Editing a minibinder against a DUF4376 domain-containing protein

The target is a DUF4376 domain-containing protein from Vogesella sp. EB. The site of interest lies toward the C-terminal end of the sequence shown, on a mostly helical surface and its adjoining loops.

Target sequence: MTRQQFGAARAAKLAELERDCSNAIIAGFASAALGNVHTYPAKDTDQQNLASSVLSSLMPNLPIDWATPFWCADENGNWAMRPHSATQIQQVGIDGKSAIIVAIQCKAVLEATMMAIDLYAPDATERLEAIKWPA

The starting binder, of 63 residues: QFSEQAIRMARRLLKQMLENGISFDEAEDILSRLRDAGDFDEALEDFFRSFREALKELRKNSR

The two are predicted to dock like this:
Amino acid sequence: MTRQQFGAARAAKLAELERDCSNAIIAGFASAALGNVHTYPAKDTDQQNLASSVLSSLMPNLPIDWATPFWCADENGNWAMRPHSATQIQQVGIDGKSAIIVAIQCKAVLEATMMAIDLYAPDATERLEAIKWPA
Amino acid sequence: QFSEQAIRMARRLLKQMLENGISFDEAEDILSRLRDAGDFDEALEDFFRSFREALKELRKNSR
């Protein structure tokens, strides 16, 4: 592979990793806020709904039995609107943010790995092609 | 809690890096440079700690 071809392949890999990171973020995340692990949606509108629900849980003078319904799936994959206490929906919010940060950090490590490849090493192309989003 | 997600991702990444021929020293260097370059918050500390612990464990068990 020529030096120019390697530069193009590196740019293509960067674009691939960006798409993989974005897909990981919107794929949803797990939280045990309800006790057992539930899966939460994370498309753009879902993230907005979660932020609104967390904000509502922070209003002053909430009743002791305050709860907000939120769409999630149980361990069997059954989706339903399930009540979340203020503490529970705030924990879901923390877990959602954590999932985003972890995905971004994964991309950062993969990018640093790619940029560390010696272009002149005989295995440079193999090392580049081996960089993938972890399964 | 954030640490479970960070632990799983850190271990998967390290496994993949080592399988791709990245040495223990190279992996440590990459991680150290990222840690030094970034604005750290509490969410990232669990990731870096988990990565270092996995590295130490694998290095101890290597021949």

All structures and effects here come from computing and assessing a predicted interface, not from measurement. Each candidate is made from, and compared with, the best design so far, called the reference. The first reference is the starting binder, which the model cannot place on the target with confidence.

Candidate 1 combines the binder edits N20H in helix 1, I22L in the following loop and F48Y in helix 3. The old residues have no reliable contacts to describe. Modelling suggests that, upon these edits, the binder loses affinity for the target. Its placement remains uncertain, so the structure offers no explanation.

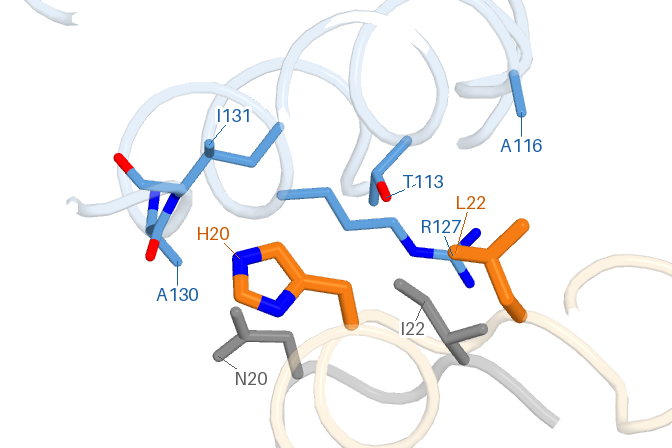
N20H and I22L near target T113, R127 and I131, with old side chains in gray, new ones in orange and target residues in blue. The close-ups each come from a single predicted structure, whose polar contacts are dashed; the text goes by what most predictions agree on, which may be fewer bonds.

Candidate 2 makes M9E in helix 1, with A43Y and L44W in helix 3, again in the starting binder. This variant, modelled in complex with the target, is seemingly a weaker binder. It too lacks a dependable pose, and the effects of the added charge and the aromatic rings cannot be separated.

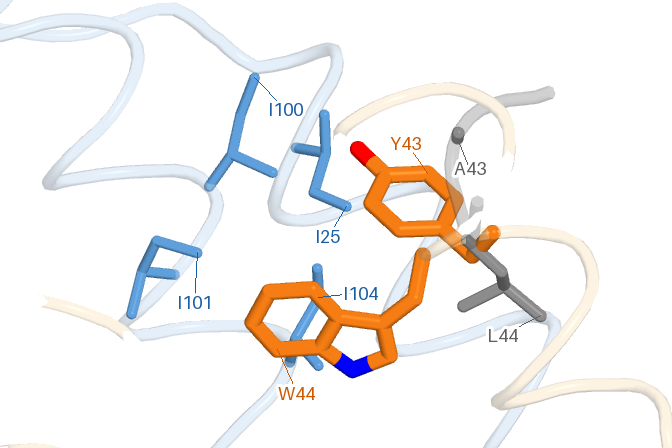
L44W and A43Y near target I100, I101 and I104, with the old binder laid onto the new pose.

Candidate 3 removes the amide of a helix 1 side chain through N20A. With this edit on the binder, predicted binding is down against the reference. Neither design is placed well enough to show why, and the starting binder remains the reference.

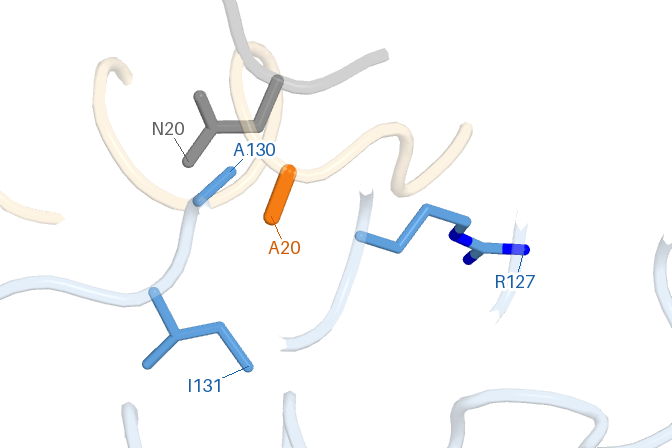
N20A near target R127, A130 and I131.

Candidate 4 brings together F2Y near the binder's N terminus, G38A in the loop before helix 3 and A43D within that helix. The prediction classes this mutant as strongly affinity-enhancing, and it becomes the reference. A credible pose now emerges, in which binder Y2 rests on target S98 and V102, D43 grazes target S98, and A38 makes no lasting contact. The new polar groups may suit this partly polar end of the site, while alanine may stiffen the loop, but no single edit can take the credit.

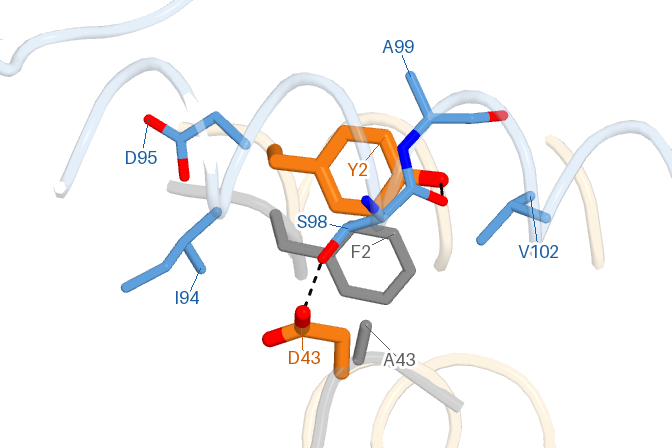
F2Y and A43D near target D95, S98 and V102, with the old binder laid onto the new pose.

Candidate 5 makes L34F in helix 2, where the leucine sits against target A108 and V109. Modelling suggests that the binder loses much of its affinity, and the pose becomes uncertain again. A rigid aromatic ring is probably too large for the space between these helices. Leucine stays.

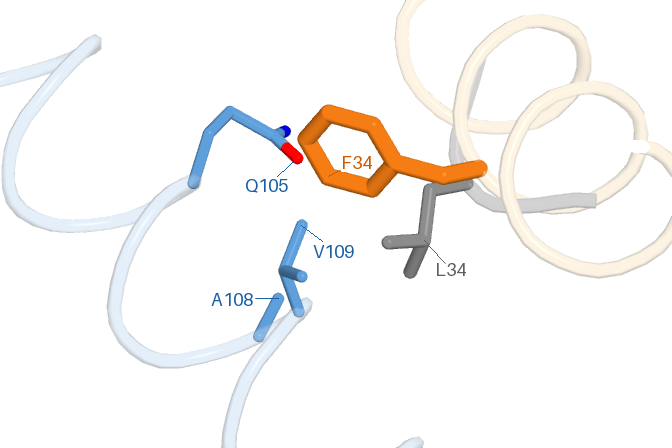
L34F near target Q105, A108 and V109, with the variant laid onto the reference pose.

Candidate 6 pairs L13T and Q16V in helix 1. Binder L13 touches target C106, V109, L110 and P134, while Q16 forms a hydrogen bond to the backbone of target K132. The modelled variant appears to be a much stronger binder, and both edits are carried forward. T13 keeps the leucine's partners except P134, and V16 lies against target L110. Binder R12 also leaves P134, but M17 now reaches target T113 and N20 reaches target I131. The smaller side chains may together let helix 1 settle closer, gaining packing that outweighs the lost hydrogen bond.

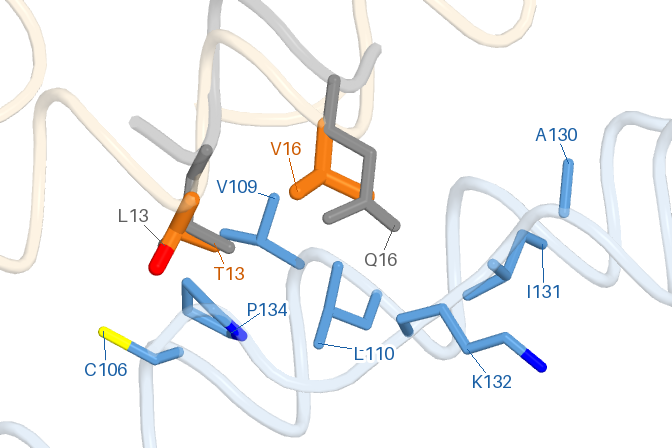
L13T and Q16V near target C106, V109, L110, K132 and P134.

Candidate 7 carries Q1S, Y2I and L34V. Binder Q1 has no regular partner, Y2 covers target S98 and V102, and L34 meets target A108 and V109. With these edits, predicted binding falls far below the reference. S1 stays free and V34 keeps the leucine's partners, but I2 only brushes V102. Losing the ring's broad surface is a plausible cause, although the shorter side chain at position 34 may also contribute.

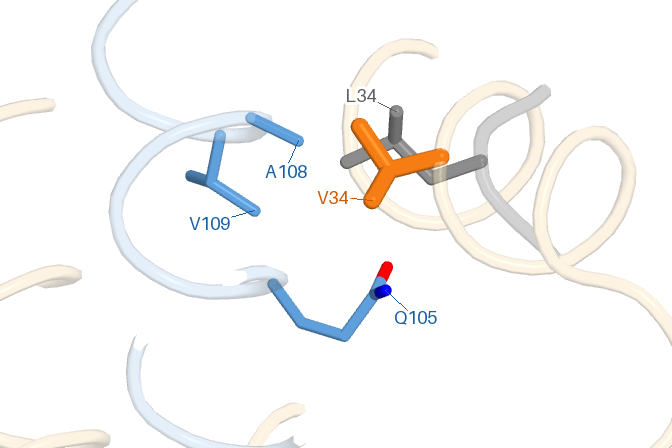
L34V near target Q105, A108 and V109.

Candidate 8 makes D43Q in helix 3, replacing an aspartate that now forms a salt bridge with target K97. The mutant is predicted to be affinity-reducing and is set aside. Q43 forms a hydrogen bond to K97 and leans on target I101, while binder L44 loses its own contact with I101. A neutral amide seems an incomplete substitute for a negative charge beside this lysine.

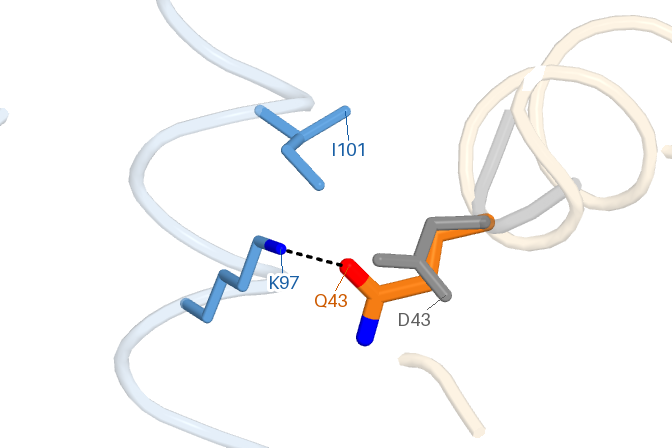
D43Q near target K97 and I101.

Candidate 9 combines M9V and R12Y in helix 1. Binder M9 lies among target V102, C106 and W133, and R12 rests on the target's terminal residue, A135. Modelling suggests a large loss of affinity upon these edits, and no trustworthy pose remains. Valine may be too short to fill the methionine's place, or tyrosine may fit poorly against the target's tail.

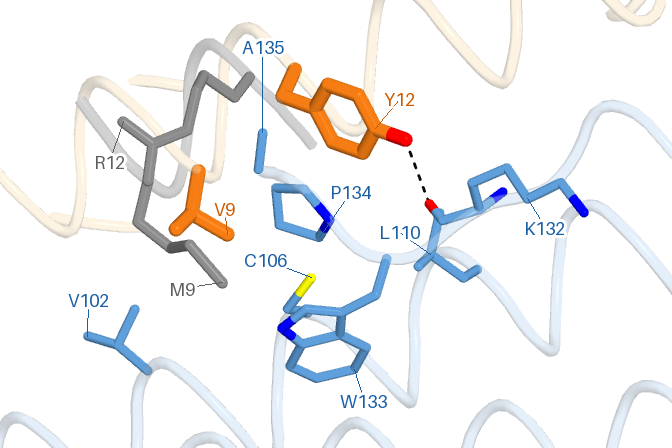
M9V and R12Y near target V102, C106, W133, P134 and A135.

Candidate 10 changes the same methionine alone, with M9L, beside target V102, C106 and W133. In the modelled complex this variant is seemingly a stronger binder, and it becomes the reference. L9 keeps C106 and W133 and exchanges V102 for target P134, which binder R12 also regains. Leucine is hydrophobic like methionine but branched and less flexible, which may give the target's tail a firmer surface to lie against.

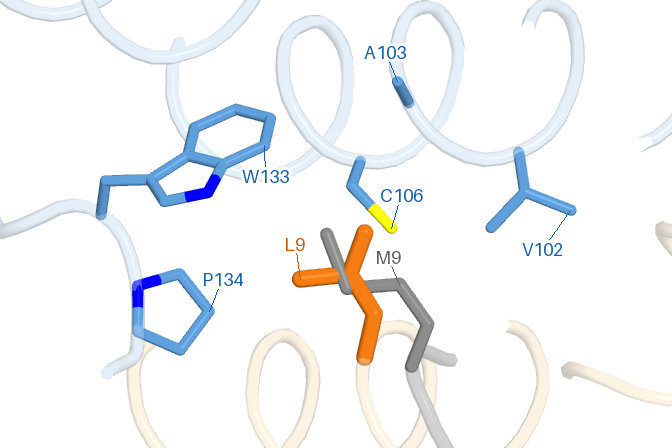
M9L near target V102, C106, W133 and P134.

Candidate 11 makes E19A in helix 1, where the glutamate has no persistent contact with the target. Predicted binding is about level with the reference, and the edit is not kept. Alanine finds no partner either, which suggests that this side chain matters little to the interface.

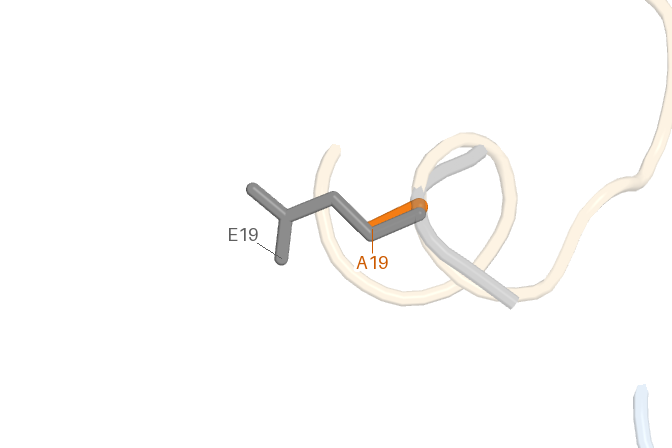
E19A, with no target residue close enough to be drawn.

Candidate 12 introduces A10R in helix 1, at an alanine that only skims target C106. The prediction classes this mutant as strongly affinity-reducing. Arginine likewise just skims C106, but contacts shift elsewhere. Binder R12 gains packing on target A135 and F51 on C106, whereas binder I22, I30 and L44 lose target T113, A112 and I101, respectively. Making room for a long, charged side chain probably disturbs how the whole bundle sits.

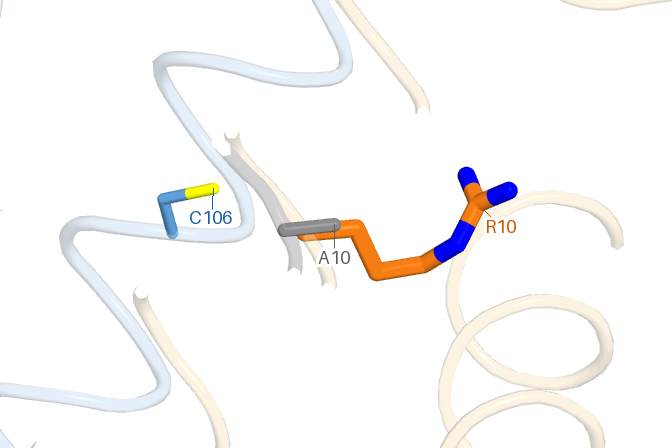
A10R near target C106.

Candidate 13 makes V16R, replacing the binder valine that lies against target L110. Modelling suggests that affinity drops sharply, and the binder can no longer be placed reliably. The hydrophobic surface of L110 presumably suits a compact nonpolar side chain much better than a long, charged one.

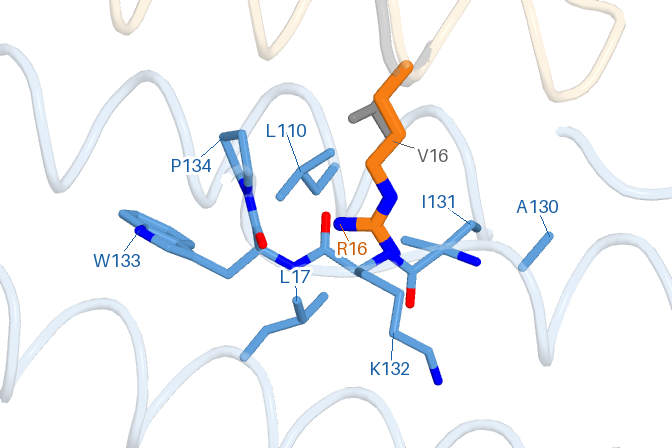
V16R near target L110, I131, K132 and P134, with the variant laid onto the reference pose.

Candidate 14 alters helix 2 with L31I, L34V and R35G. Binder L31 lightly touches target V109, L34 sits on target A108 and V109, and R35 has no steady partner. Modelled with the target, the variant looks a far weaker binder. V34 retains the leucine's partners, while I31 and G35 make no lasting contact. Binder M17 and I22 lose target T113, I30 picks up target V109 and T113, and R12 gains packing on target A135. Glycine and beta-branched residues tend to destabilize helices, which may explain the shift. L34V also occurs in candidate 7, but neither case isolates it.

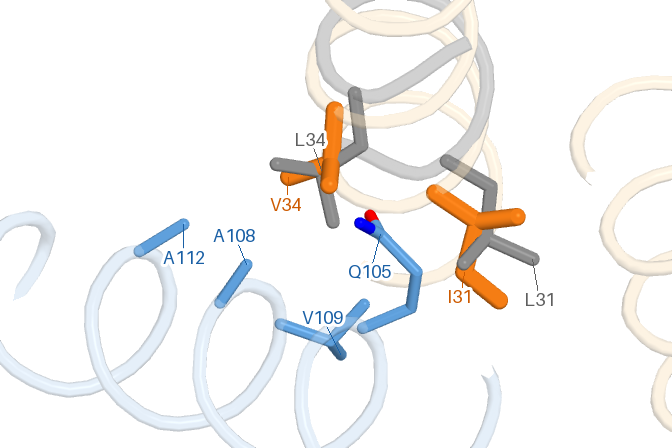
L34V and L31I near target Q105, A108, V109 and A112.

Candidate 15 combines A6I, N20A and L44V. Binder A6 touches target V102, and L44 touches target I101. N20 nestles among target T113, R127 and I131, forming hydrogen bonds with the side chain and backbone of R127. With these edits, predicted binding is far down against the reference. A20 keeps only I131, I6 stays on V102, and V44 moves to target Q105. Binder Y2, L9 and R12 lose target V102, W133 and P134, respectively. New contacts from binder V16, L31 and D43 to target I131, V109 and S98 apparently fail to compensate. The missing bonds to R127 are a likely cause, though added bulk at position 6 may also matter.

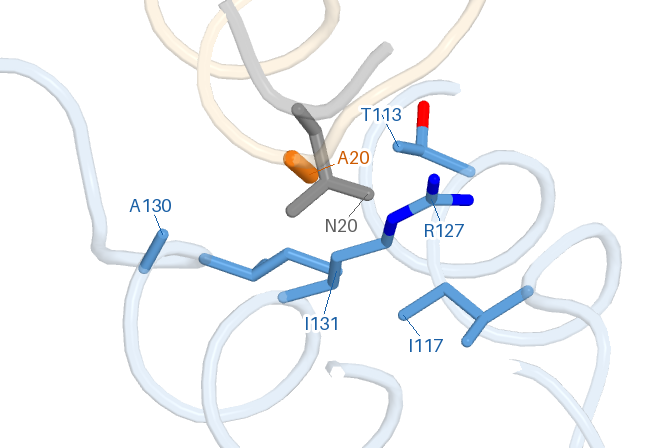
N20A near target T113, R127 and I131.

Candidate 16 makes N20W alone, replacing the asparagine that bonds to target R127. The mutant is computed to be strongly affinity-reducing, with no well-defined pose. Asparagine's small amide can both donate and accept hydrogen bonds, and a bulky indole probably can neither reproduce those bonds nor fit the same space.

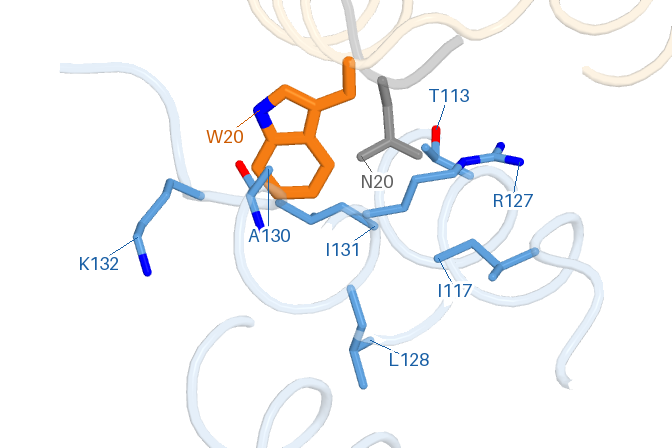
N20W near target T113, I117, R127 and I131, with the variant laid onto the reference pose.

Candidate 17 joins V16Y in helix 1 to E26I and I30V in helix 2. Binder V16 contacts target L110, E26 grazes target A116, and I30 rests on target A112. Modelling suggests that the binder loses a great deal of affinity, and its position becomes doubtful. Crowding at position 16 would agree with the V16R result, but the helix 2 edits cannot be excluded.

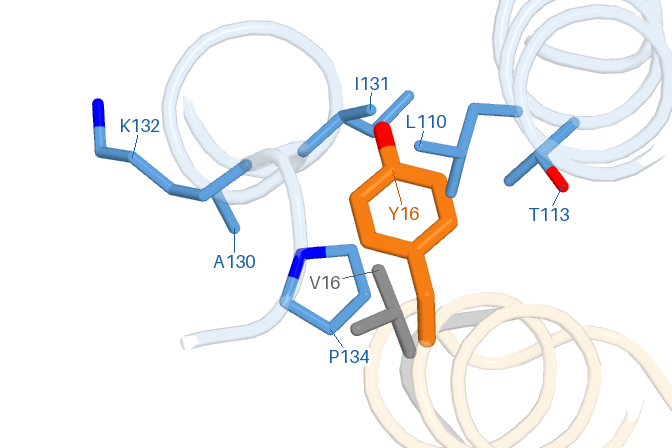
V16Y near target L110, T113, I131 and P134, with the variant laid onto the reference pose.

Candidate 18 carries Y2F, N20H and I22L. Binder Y2 lies on target S98 and V102, N20 bonds to target R127, and I22 touches target T113. The modelled variant is seemingly a much weaker binder, and it has no convincing pose. Each edit looks conservative, yet removing a hydroxyl, swapping an amide for a ring or moving a branch point could each spoil a close fit. Their shares in the loss are unknown.

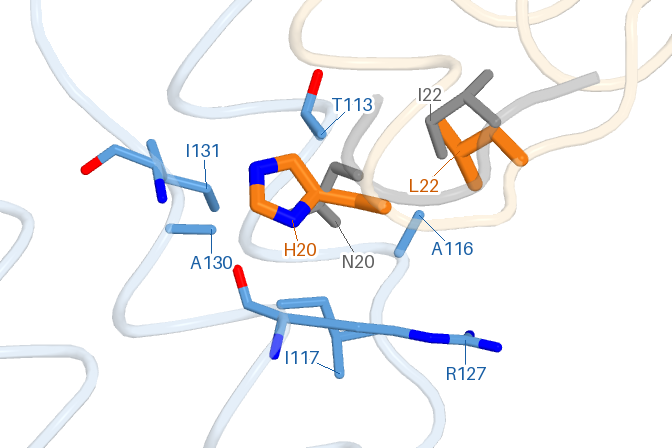
N20H and I22L near target T113, A116, R127 and I131.

Candidate 19 pairs E19A, at a binder position with no steady partner, with L44V, at the leucine that meets target I101. Predicted binding is essentially flat, so the reference stands. A19 remains free, and V44 touches target I101 and Q105. Binder F51 gains target Q105 and C106, while I22 loses target T113. Position 44 thus seems to tolerate a smaller aliphatic residue, which points toward N20A or A6I as the main liability in candidate 15.

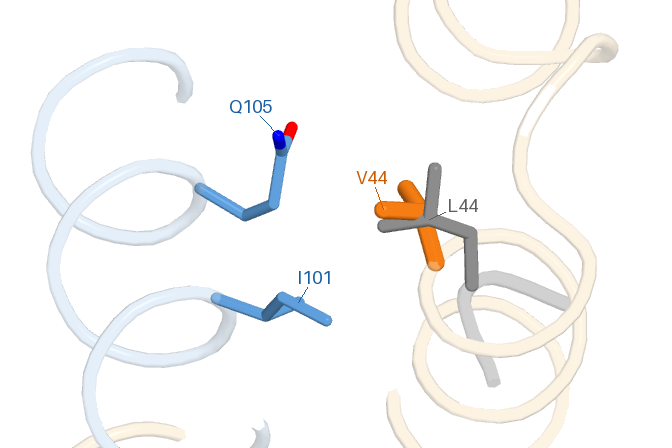
L44V near target I101 and Q105.

The best design overall is candidate 10, which carries F2Y, M9L, L13T, Q16V, G38A and A43D. It has a confidently modelled interface and is predicted to bind far better than the starting binder.

Final sequence: QYSEQAIRLARRTLKVMLENGISFDEAEDILSRLRDAADFDEDLEDFFRSFREALKELRKNSR

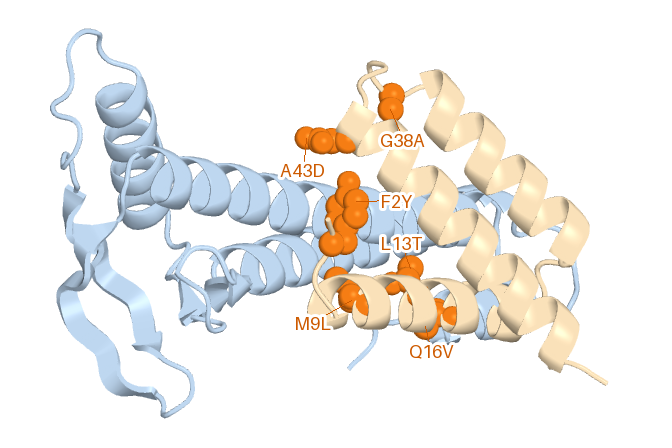
The whole final complex, with the target in pale blue, the binder in pale orange and the side chains that differ from the start as orange spheres.

The predictions favor a binder that covers the target helix from I101 to T113 with closely fitted, mostly nonpolar side chains. On binder helix 1, this means leucine at 9 against target C106, W133 and P134, and the compact pair T13 and V16 around target L110. Binder A6 meets target V102, R12 holds the target's tail, and M17 and I22 cover target T113. Helix 2 supplies aliphatic I30 and L34 against target A112, A108 and V109. Helix 3 places leucine or valine at 44 against target I101, while its F47, F48 and F51 line target V102, Q105 and V109, although none of these rings is tested alone.

At the ends of this patch the predictions favor specific polar partners: asparagine at binder position 20 for target R127, aspartate at 43 for target K97, and tyrosine at 2 over target S98 and V102. Position 19 accepts either glutamate or alanine. The changes to avoid are arginine at 10 or 16, large rings at 20 or 34, and loss of the negative charge at 43. Shortening residue 9, 20 or 34 also looks unfavorable, though that evidence comes from combined edits or uncertain poses.